Client: The target is a bacterial transposase, possibly a single domain of it: MIQKISAPVSVETVYDHRKRTVTPRRIFWDGQIFRIAQVGLHHTFREGRTLFHIFSVTAQNLSFRLRLDTDSLFWTLEEISDGLTD

The starting antibody Fv is: VH: QVQLVQSGAEVKKPGASVKVSCKASGYTSTVNTINWVRQAPGQGLEWMGWIIPELGHANYAQKVQGRVTMTADTSTSTAYMDLRSLRSDDTAVYYCARYLFDGGEITTEVWGQGTTVTVSS VL: DIVMTQTPLSLSVTPGQPASISCKSSQSLTNEFDRYGFYWYLQKPGQPPQLLIYKISDRASGVPDRFSGSGSGTDFTLKISRVEAEDVGIYYCMQLDDKGQTFGQGTKVEIK

Modelled complex:
């Protein structure tokens, strides 16, 4: 099952200055805290002048699709999935 | 304004199971995780777990893992907590609750009225 | 597993006098690598719990300023500057993390 959320979300994030990387650590969503166990896919795309990062992550047997807007530094939770086929 | 309305009191024998319901009444337009918390007579609060109704996905407190199943019916806006192999120390008031985050912190909450479950021989 | 330990478990207070409740966690809740949620709740007689304090020291909406929270690390305190009759009930500390919620045992506050 996949649920489209498309909502702002708080994400605890580590920026590594030497590697110039960004890594999400915890998601604070819907009254619950989700510690990210694994970052699966990480890719970027550009929309207009804005660079976005997409992170597909797992926590507590759920998959989260997270989007980082590098201009605003705001995170959006795009989707949540239980990993089962439709 | 969302309210959580729970099913009525239940009396059970040891070894039976109980299923408590929690219906959201009022307008609901978003995903709303439902938590379950119980309180034995004269005791403190004990968190049991949560469910994301739209996914049917639940996360359980370790102490009740294996004996509890949380489910939901999104067509009726109702969450359920099913506790099996009841023992006398499962006698408690069972609450459902919903929390809202602001800035990564709980700032608003809605609680059901509680459901008394009594387990006695 | 985190354990939350409250002291005292019971408190009898003359109206208008201060009260103080301690909550200790079995591990630090404010270390630099992890942030845990820390909350205080009041359960008035015959009612479900209600939020008093979030983020250690921030009052929830409608909570009078006679309630204050403080602490860091493993040690946290709720203070009531002047106890009123409506403050009777059981006070709980609670921590929130990725494993869920953990409550203290509760502190019963009564008017004597």
């Amino acid at each position: 099952m996949i649920q489209k959320i498309s909502a702002p979300v708080s994400v605890e994030t580590v920026y590594d200055h030497r590697k110039r990387t960004v890594t999400p650590r915890r998601i604070f969503w819907d009254g619950q805290i989700f510690r990210i166990a694994q970052v699966g896919l990480h890719h970027t795309f550009r929309e207009g002048r804005t660079l976005f990062h997409i992170f597909s992550v797992t926590a507590q047997n759920l998959s989260f699709r997270l989007r980082l807007d590098t201009d605003s530094l705001f995170w959006t939770l795009e989707e949540i999935s239980d990993g089962l086929t439709d | 304004q969302v309210q959580l309305v729970q099913s009525g009191a239940e009396v059970k024998k040891p070894g039976a199971s109980v299923k408590v319901s929690c219906k959201a009444s009022g307008y609901t337009s978003t995903v709303n995780t439902i938590n379950w918390v119980r309180q034995a007579p004269g005791q403190g609060l004990e968190w049991m777990g949560w469910i994301i109704p739209e996914l049917g996905h639940a996360n359980y407190a370790q102490k009740v893992q294996g004996r509890v199943t949380m489910t939901a019916d999104t067509s009726t806006s109702t969450a359920y907590m099913d506790l099996r192999s009841l023992r006398s120390d499962d006698t408690a008031v069972y609450y459902c609750a919903r929390y809202l985050f602001d800035g990564g912190e709980i700032t608003t909450e809605v609680w059901g009225q509680g459901t008394t479950v009594t387990v006695s021989s | 597993d985190i354990v939350m330990t409250q002291t005292p478990l019971s408190l009898s207070v003359t109206p208008g006098q201060p009260a103080s409740i301690s909550c200790k966690s079995s591990q630090s809740l404010t270390n630099e690598f992890d942030r845990y949620g820390f909350y205080w709740y009041l359960q008035k007689p015959g009612q479900p719990p209600q939020l008093l304090i979030y983020k250690i020291s921030d009052r929830a909406s409608g909570v009078p300023d006679r309630f204050s929270g403080s602490g860091s690390g493993t040690d946290f305190t709720l203070k009531i500057s002047r106890v009123e009759a409506e403050d009777v009930g059981i006070y709980y500390c609670m921590q929130l993390d990725d494993k869920g919620q953990t409550f203290g045992q509760g502190t019963k506050v009564e008017i004597k």

Where do they meet?

Consultant: The site centres on the target's strand-loop-strand segment from Phe28 to Arg35, flanked by its N-terminus and Gln60 to Leu62. Numbering runs sequentially along each chain. All structures and binding effects here are inferred by computation rather than observed.

Client: What is your verdict on the first mutation, light-chain p.Phe33Tyr: help, hindrance or neither?

Consultant: Phe33 grazes target Glu12 and Arg25. Neither, the prediction says. Tyrosine grazes Glu12 and Arg26, and its hydroxyl apparently finds no partner.

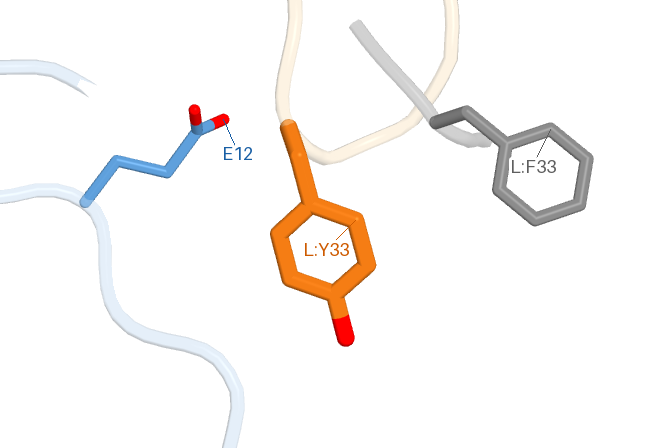
Light-chain p.Phe33Tyr beside target Glu12, with the old side chain gray, the new one orange and the target blue. In every panel, a dashed line is a polar contact in that particular model; the description keeps to bonds found in a majority of the models.

Client: Does the antibody bind better with heavy-chain p.Thr33Tyr?

Consultant: Thr33 hydrogen-bonds to target Asp30 through both backbone and side chain, and rests against Gln32. No, predicted binding is far worse. No reliable pose emerges; the ring is probably too large for this snug polar spot.

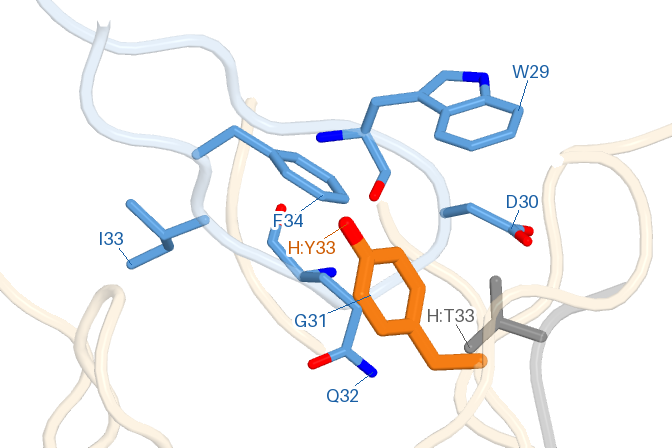
Heavy-chain p.Thr33Tyr with target Trp29 through Phe34.

Client: Tell me what light-chain p.Arg35Ser does to affinity.

Consultant: This arginine's backbone hydrogen-bonds to target Arg26. Predicted affinity is about unchanged. Serine makes no lasting contact, and light-chain Asp34 loses its salt bridge to target Arg35, suggesting both links are dispensable.

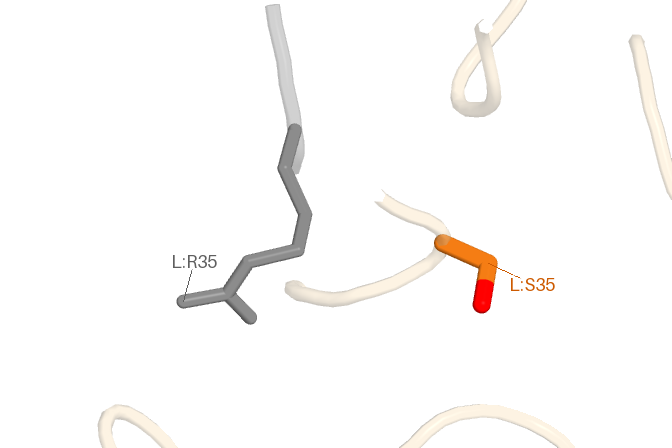
Light-chain p.Arg35Ser, with no target residue near enough to draw.

Client: For my report, what is the expected effect of heavy-chain p.Val31Asn + p.Gly104Asp?

Consultant: Val31 leans on target Trp29, while Gly104 skims Ser10 and Phe28. Essentially no effect is expected. Asn31 keeps Trp29 and hydrogen-bonds to Gln3, Asp104 meets Phe28, and the heavy-chain Gly103 backbone bonds to Ser10. The cost of stripping water from polar groups may cancel these gains.

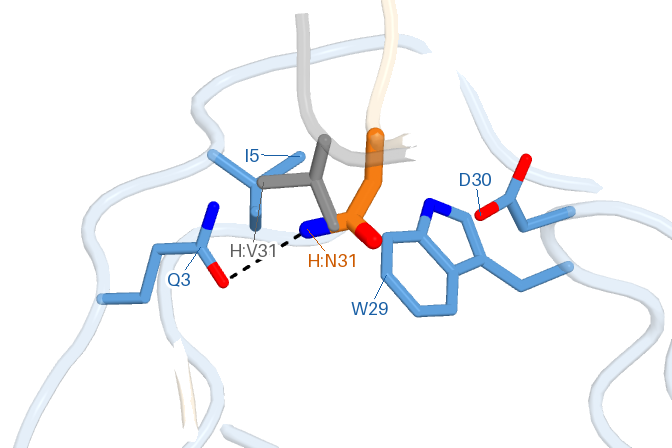
Heavy-chain p.Val31Asn with target Gln3, Ile5, Trp29 and Asp30.

Client: Tell me if light-chain p.Asp97His compromises binding.

Consultant: Asp97, in CDR-L3, only brushes target Ile33. Yes, modelled binding is compromised. Histidine holds no stable contact, but losing so faint a touch hardly explains the drop.

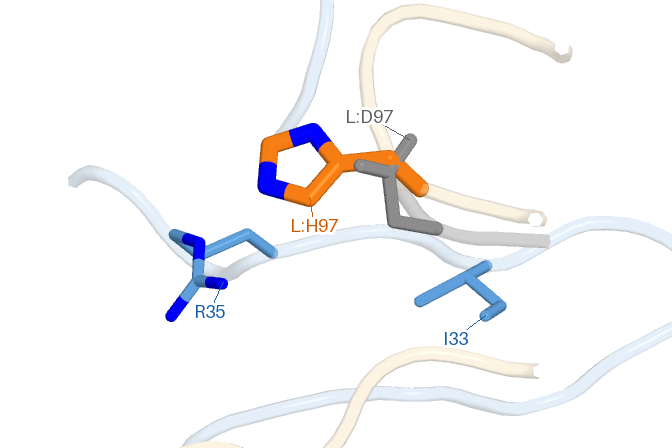
Light-chain p.Asp97His near target Ile33 and Arg35.

Client: Is heavy-chain p.Asn59Tyr + light-chain p.Asp97Leu a help or a hindrance?

Consultant: Asn59 hydrogen-bonds to target Gln60, and Asp97 brushes Ile33. A large predicted hindrance. The complex has no dependable pose. Losing the Gln60 bond may matter, but either mutation could be responsible.

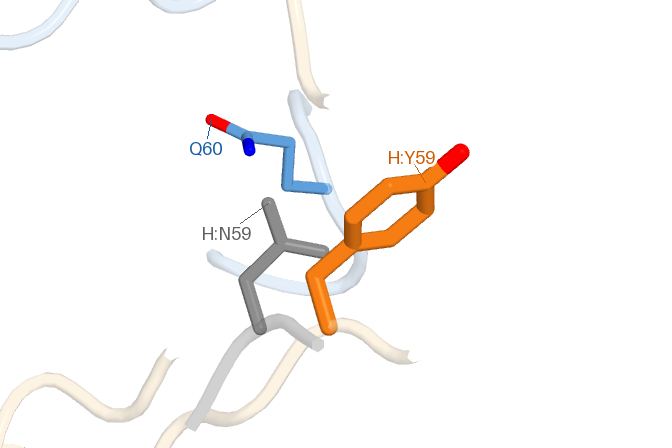
Heavy-chain p.Asn59Tyr beside target Gln60.

Client: Is binding better with heavy-chain p.Leu55Trp?

Consultant: Leu55, in CDR-H2, nestles against target Met1, Gln3 and Ile80. No, it is predicted to be worse. Tryptophan keeps those and reaches Leu62 and Asp82, but heavy-chain Glu54 comes off Gln3. The extra bulk may displace its neighbour.

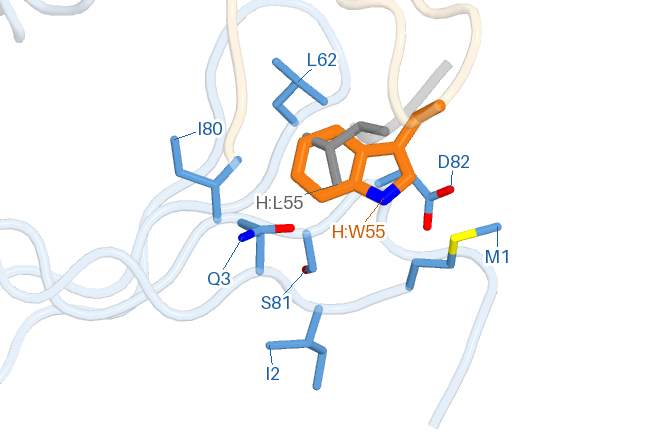
Heavy-chain p.Leu55Trp among target Met1, Gln3, Leu62, Ile80 and Asp82.

Client: What does heavy-chain p.Asn59Asp do to affinity?

Consultant: Asn59 supplies that hydrogen bond to target Gln60. The mutation sharply lowers predicted affinity, leaving no trustworthy pose. Aspartate is similar in size but charged and unable to donate a hydrogen bond, so the neutral amide seems to matter.

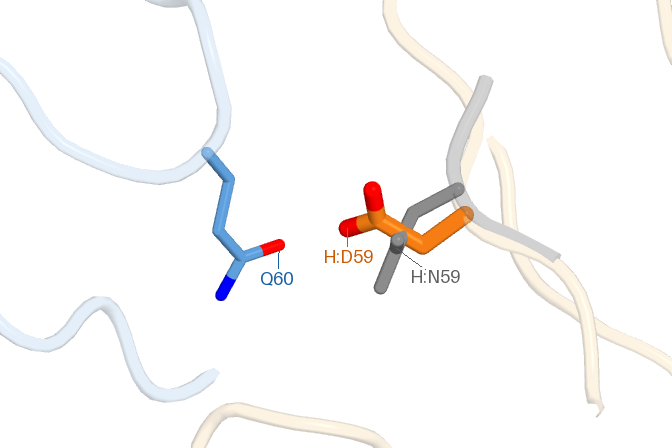
Heavy-chain p.Asn59Asp beside target Gln60.

Client: Briefly, what should I expect from light-chain p.Asp97Ser?

Consultant: Asp97 has just its glancing contact with target Ile33. Expect enhanced binding; this replaces the start as the parent sequence, on which later mutations build. Serine also only grazes Ile33, but heavy-chain Thr33 gains packing against target Trp29 and hydrogen bonds to Gln32 and the Asp30 backbone. A small, neutral residue may let the Fv settle in a way aspartate and histidine don't.

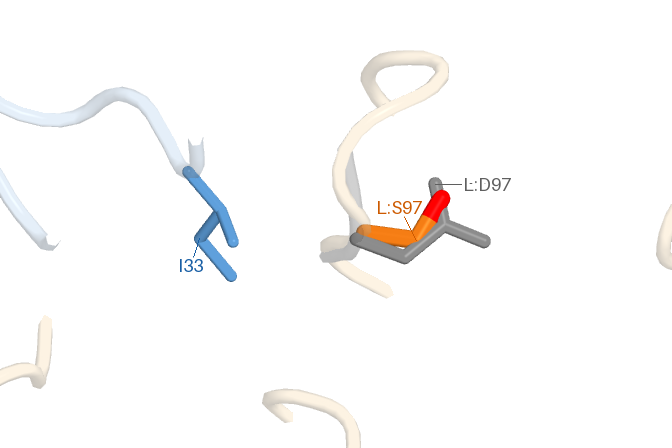
Light-chain p.Asp97Ser near target Ile33.

Client: Does heavy-chain p.Ile52Thr compromise binding?

Consultant: Ile52 lies against target Trp29. Yes, severely, in the prediction. No convincing pose remains, perhaps because the smaller, polar threonine cannot cover that aromatic ring.

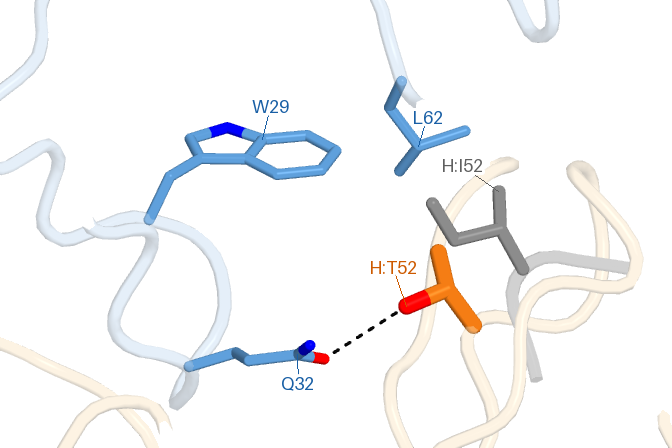
Heavy-chain p.Ile52Thr with target Trp29, Gln32 and Leu62.

Client: What is your verdict on heavy-chain p.Thr33Tyr in this parent sequence?

Consultant: Thr33 now touches target Trp29 and hydrogen-bonds to Asp30 and Gln32. A major predicted hindrance. Again the pose is unresolved, and tyrosine probably cannot fit within that network.

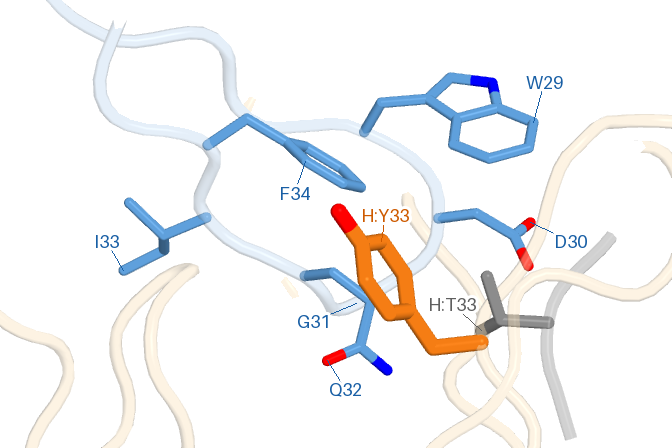
Heavy-chain p.Thr33Tyr with target Trp29 through Phe34.

Client: Does the antibody bind better with heavy-chain p.Asn32Tyr?

Consultant: Asn32, in CDR-H1, skims target Trp29 and Asp30. Yes, predicted binding is better, and this becomes the parent sequence. Tyrosine touches the same pair just as lightly, while heavy-chain Phe101 gains contact with target Ile33. The benefit may be indirect, through support of the loops.

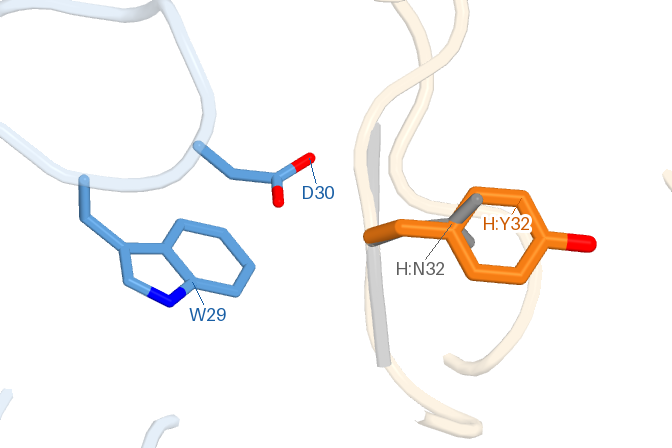
Heavy-chain p.Asn32Tyr near target Trp29 and Asp30.

Client: Tell me what heavy-chain p.Gly103Ala does to affinity.

Consultant: Gly103, in CDR-H3, just reaches target Ser10. Computed affinity stays about level. Alanine keeps that faint contact, its methyl seemingly tolerated but unused.

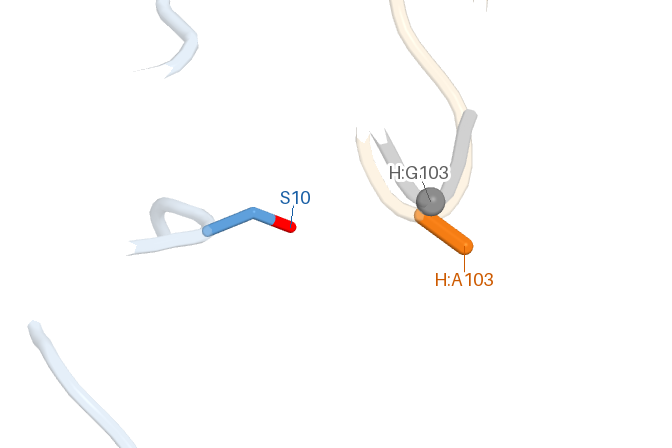
Heavy-chain p.Gly103Ala near target Ser10.

Client: What is the expected effect of light-chain p.Gln101Tyr?

Consultant: Gln101 has no persistent target contact. No real effect is expected. Tyrosine hydrogen-bonds to the target Gly31 backbone, but heavy-chain Phe101 loses target Ile33, possibly an even trade.

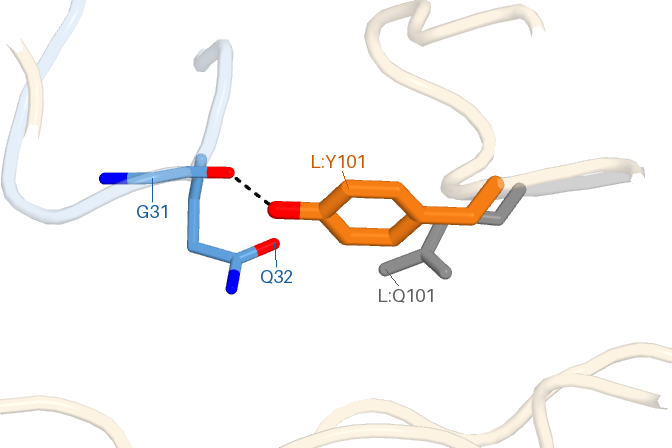
Light-chain p.Gln101Tyr with target Gly31 and Gln32.

Client: Tell me if heavy-chain p.Val31Phe compromises binding.

Consultant: Val31 now sits against target Gln3, Ile5 and Trp29. Yes, predicted binding suffers. Phenylalanine adds Ile80, but heavy-chain Leu55 loses Gln3. As with tryptophan at 55, a large ring seems to crowd this corner.

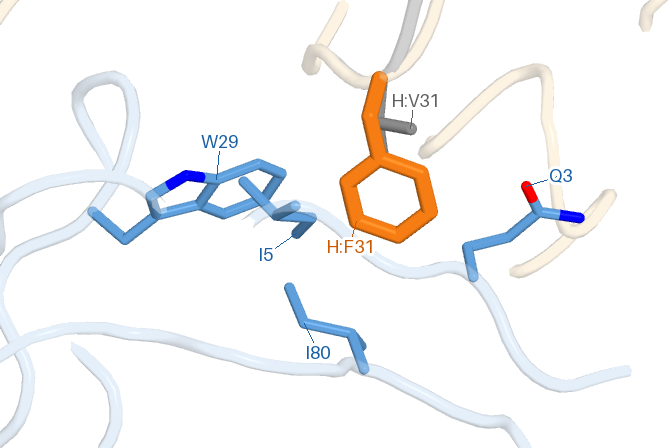
Heavy-chain p.Val31Phe among target Gln3, Ile5, Trp29 and Ile80.

Client: Help, hindrance or neither for heavy-chain p.Glu54Gln + p.Phe101Ser?

Consultant: Glu54 contacts target Gln3, including a backbone hydrogen bond; Phe101 covers Phe28, Trp29 and Gly31 to Ile33. A predicted help, so both enter the parent sequence. Gln54 keeps the same contacts, and Ser101 rests on Asp30.

CDR-L1 changes its grip too. Light-chain Asn31 hydrogen-bonds to target Glu12, and light-chain Phe33 gains Ser10 and Val11. The light-chain Asp34 bridge to target Arg35 goes, as does the light-chain Arg35 bond to target Arg26. Removing the ring may let the light chain approach, but this round cannot separate the two mutations.

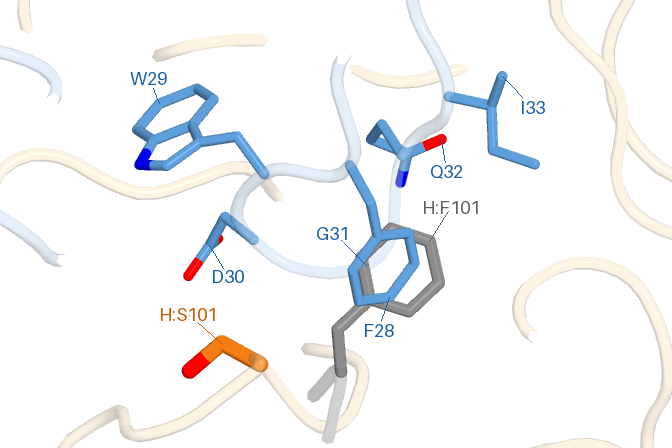
Heavy-chain p.Phe101Ser with target Phe28 through Ile33.

Client: Does this parent sequence bind better with heavy-chain p.Thr33Tyr?

Consultant: Thr33 still bonds to target Asp30 and touches Trp29 and Gln32. No, predicted binding is far worse. Tyrosine lies against Trp29, Asp30, Gln32 and Phe34, but without threonine's hydrogen bonds. Heavy-chain Asn35 loses Gln32, heavy-chain Ile52 loses Trp29, and light-chain Phe33 loses Arg26, although light-chain Leu96 gains Gly31. The ring appears to wedge its neighbours away from the target.

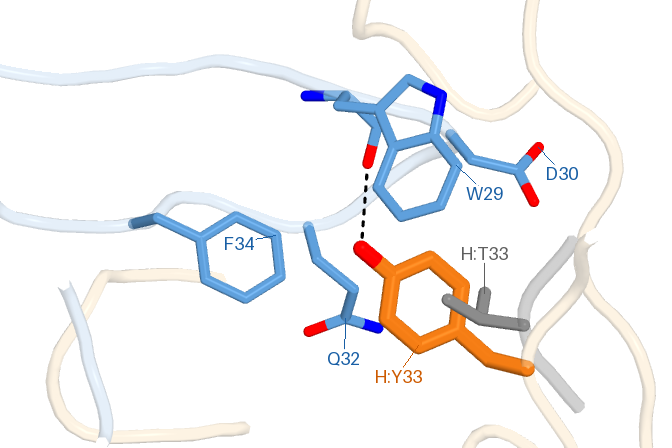
Heavy-chain p.Thr33Tyr with target Trp29, Asp30, Gln32 and Phe34.

Client: What does heavy-chain p.Trp50Leu do to affinity?

Consultant: Trp50 hydrogen-bonds to target Gln32 and presses against it and Phe34. Predicted affinity is roughly unchanged, so the parent sequence stays. Leucine keeps only the Gln32 packing. In the heavy chain, His57 gains packing against target Gln60, Thr33 loses Trp29 and its bond to the Asp30 backbone, and Asn35 loses Gln32. The contacts don't explain why those losses cost so little.

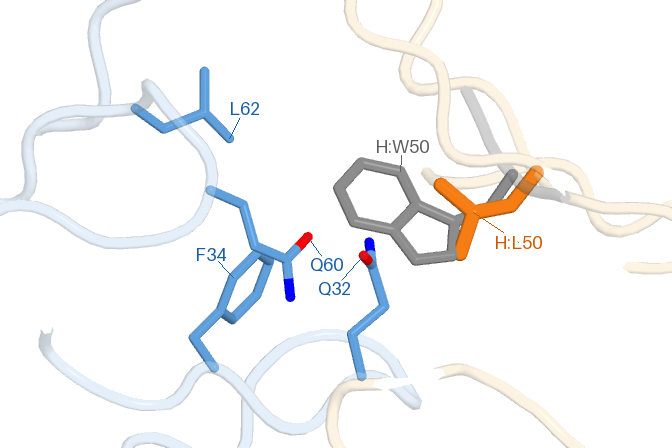
Heavy-chain p.Trp50Leu with target Gln32, Phe34, Gln60 and Leu62.

Client: Which design is best overall?

Consultant: The one with light-chain p.Asp97Ser and heavy-chain p.Asn32Tyr + p.Glu54Gln + p.Phe101Ser. It is predicted to bind far better than the start, with a confidently modelled interface: VH: QVQLVQSGAEVKKPGASVKVSCKASGYTSTVYTINWVRQAPGQGLEWMGWIIPQLGHANYAQKVQGRVTMTADTSTSTAYMDLRSLRSDDTAVYYCARYLSDGGEITTEVWGQGTTVTVSS VL: DIVMTQTPLSLSVTPGQPASISCKSSQSLTNEFDRYGFYWYLQKPGQPPQLLIYKISDRASGVPDRFSGSGSGTDFTLKISRVEAEDVGIYYCMQLSDKGQTFGQGTKVEIK

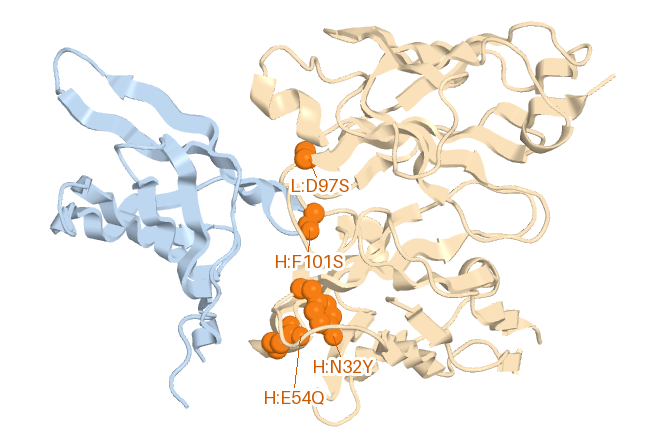
The final complex, with the target pale blue, the antibody pale orange and side chains differing from the start as orange spheres.

Client: What does this target want from a binder?

Consultant: The predictions favor a close fit around target Trp29, Asp30 and Gln32. On the heavy chain, that means small, hydrogen-bonding Thr33 and hydrophobic Ile52, with Arg98 forming a salt bridge to Asp30. They also favor modestly sized Val31 and Leu55 by the target's N-terminus, a neutral amide at 59, Tyr32, and Gln54 paired with Ser101.

On the light chain, they favor small, neutral Ser97. Aromatic Phe33 and Tyr36 cover target Ser10 and Phe28, Leu96 meets Ile33, and acidic Asp34 and Asp98 pair with target Arg26 and Arg35 respectively.

They argue against large rings at heavy-chain 31, 33 and 55, threonine at 52, aspartate at 59, and histidine at light-chain 97. At this site, a larger side chain can touch more of the target and still weaken predicted binding.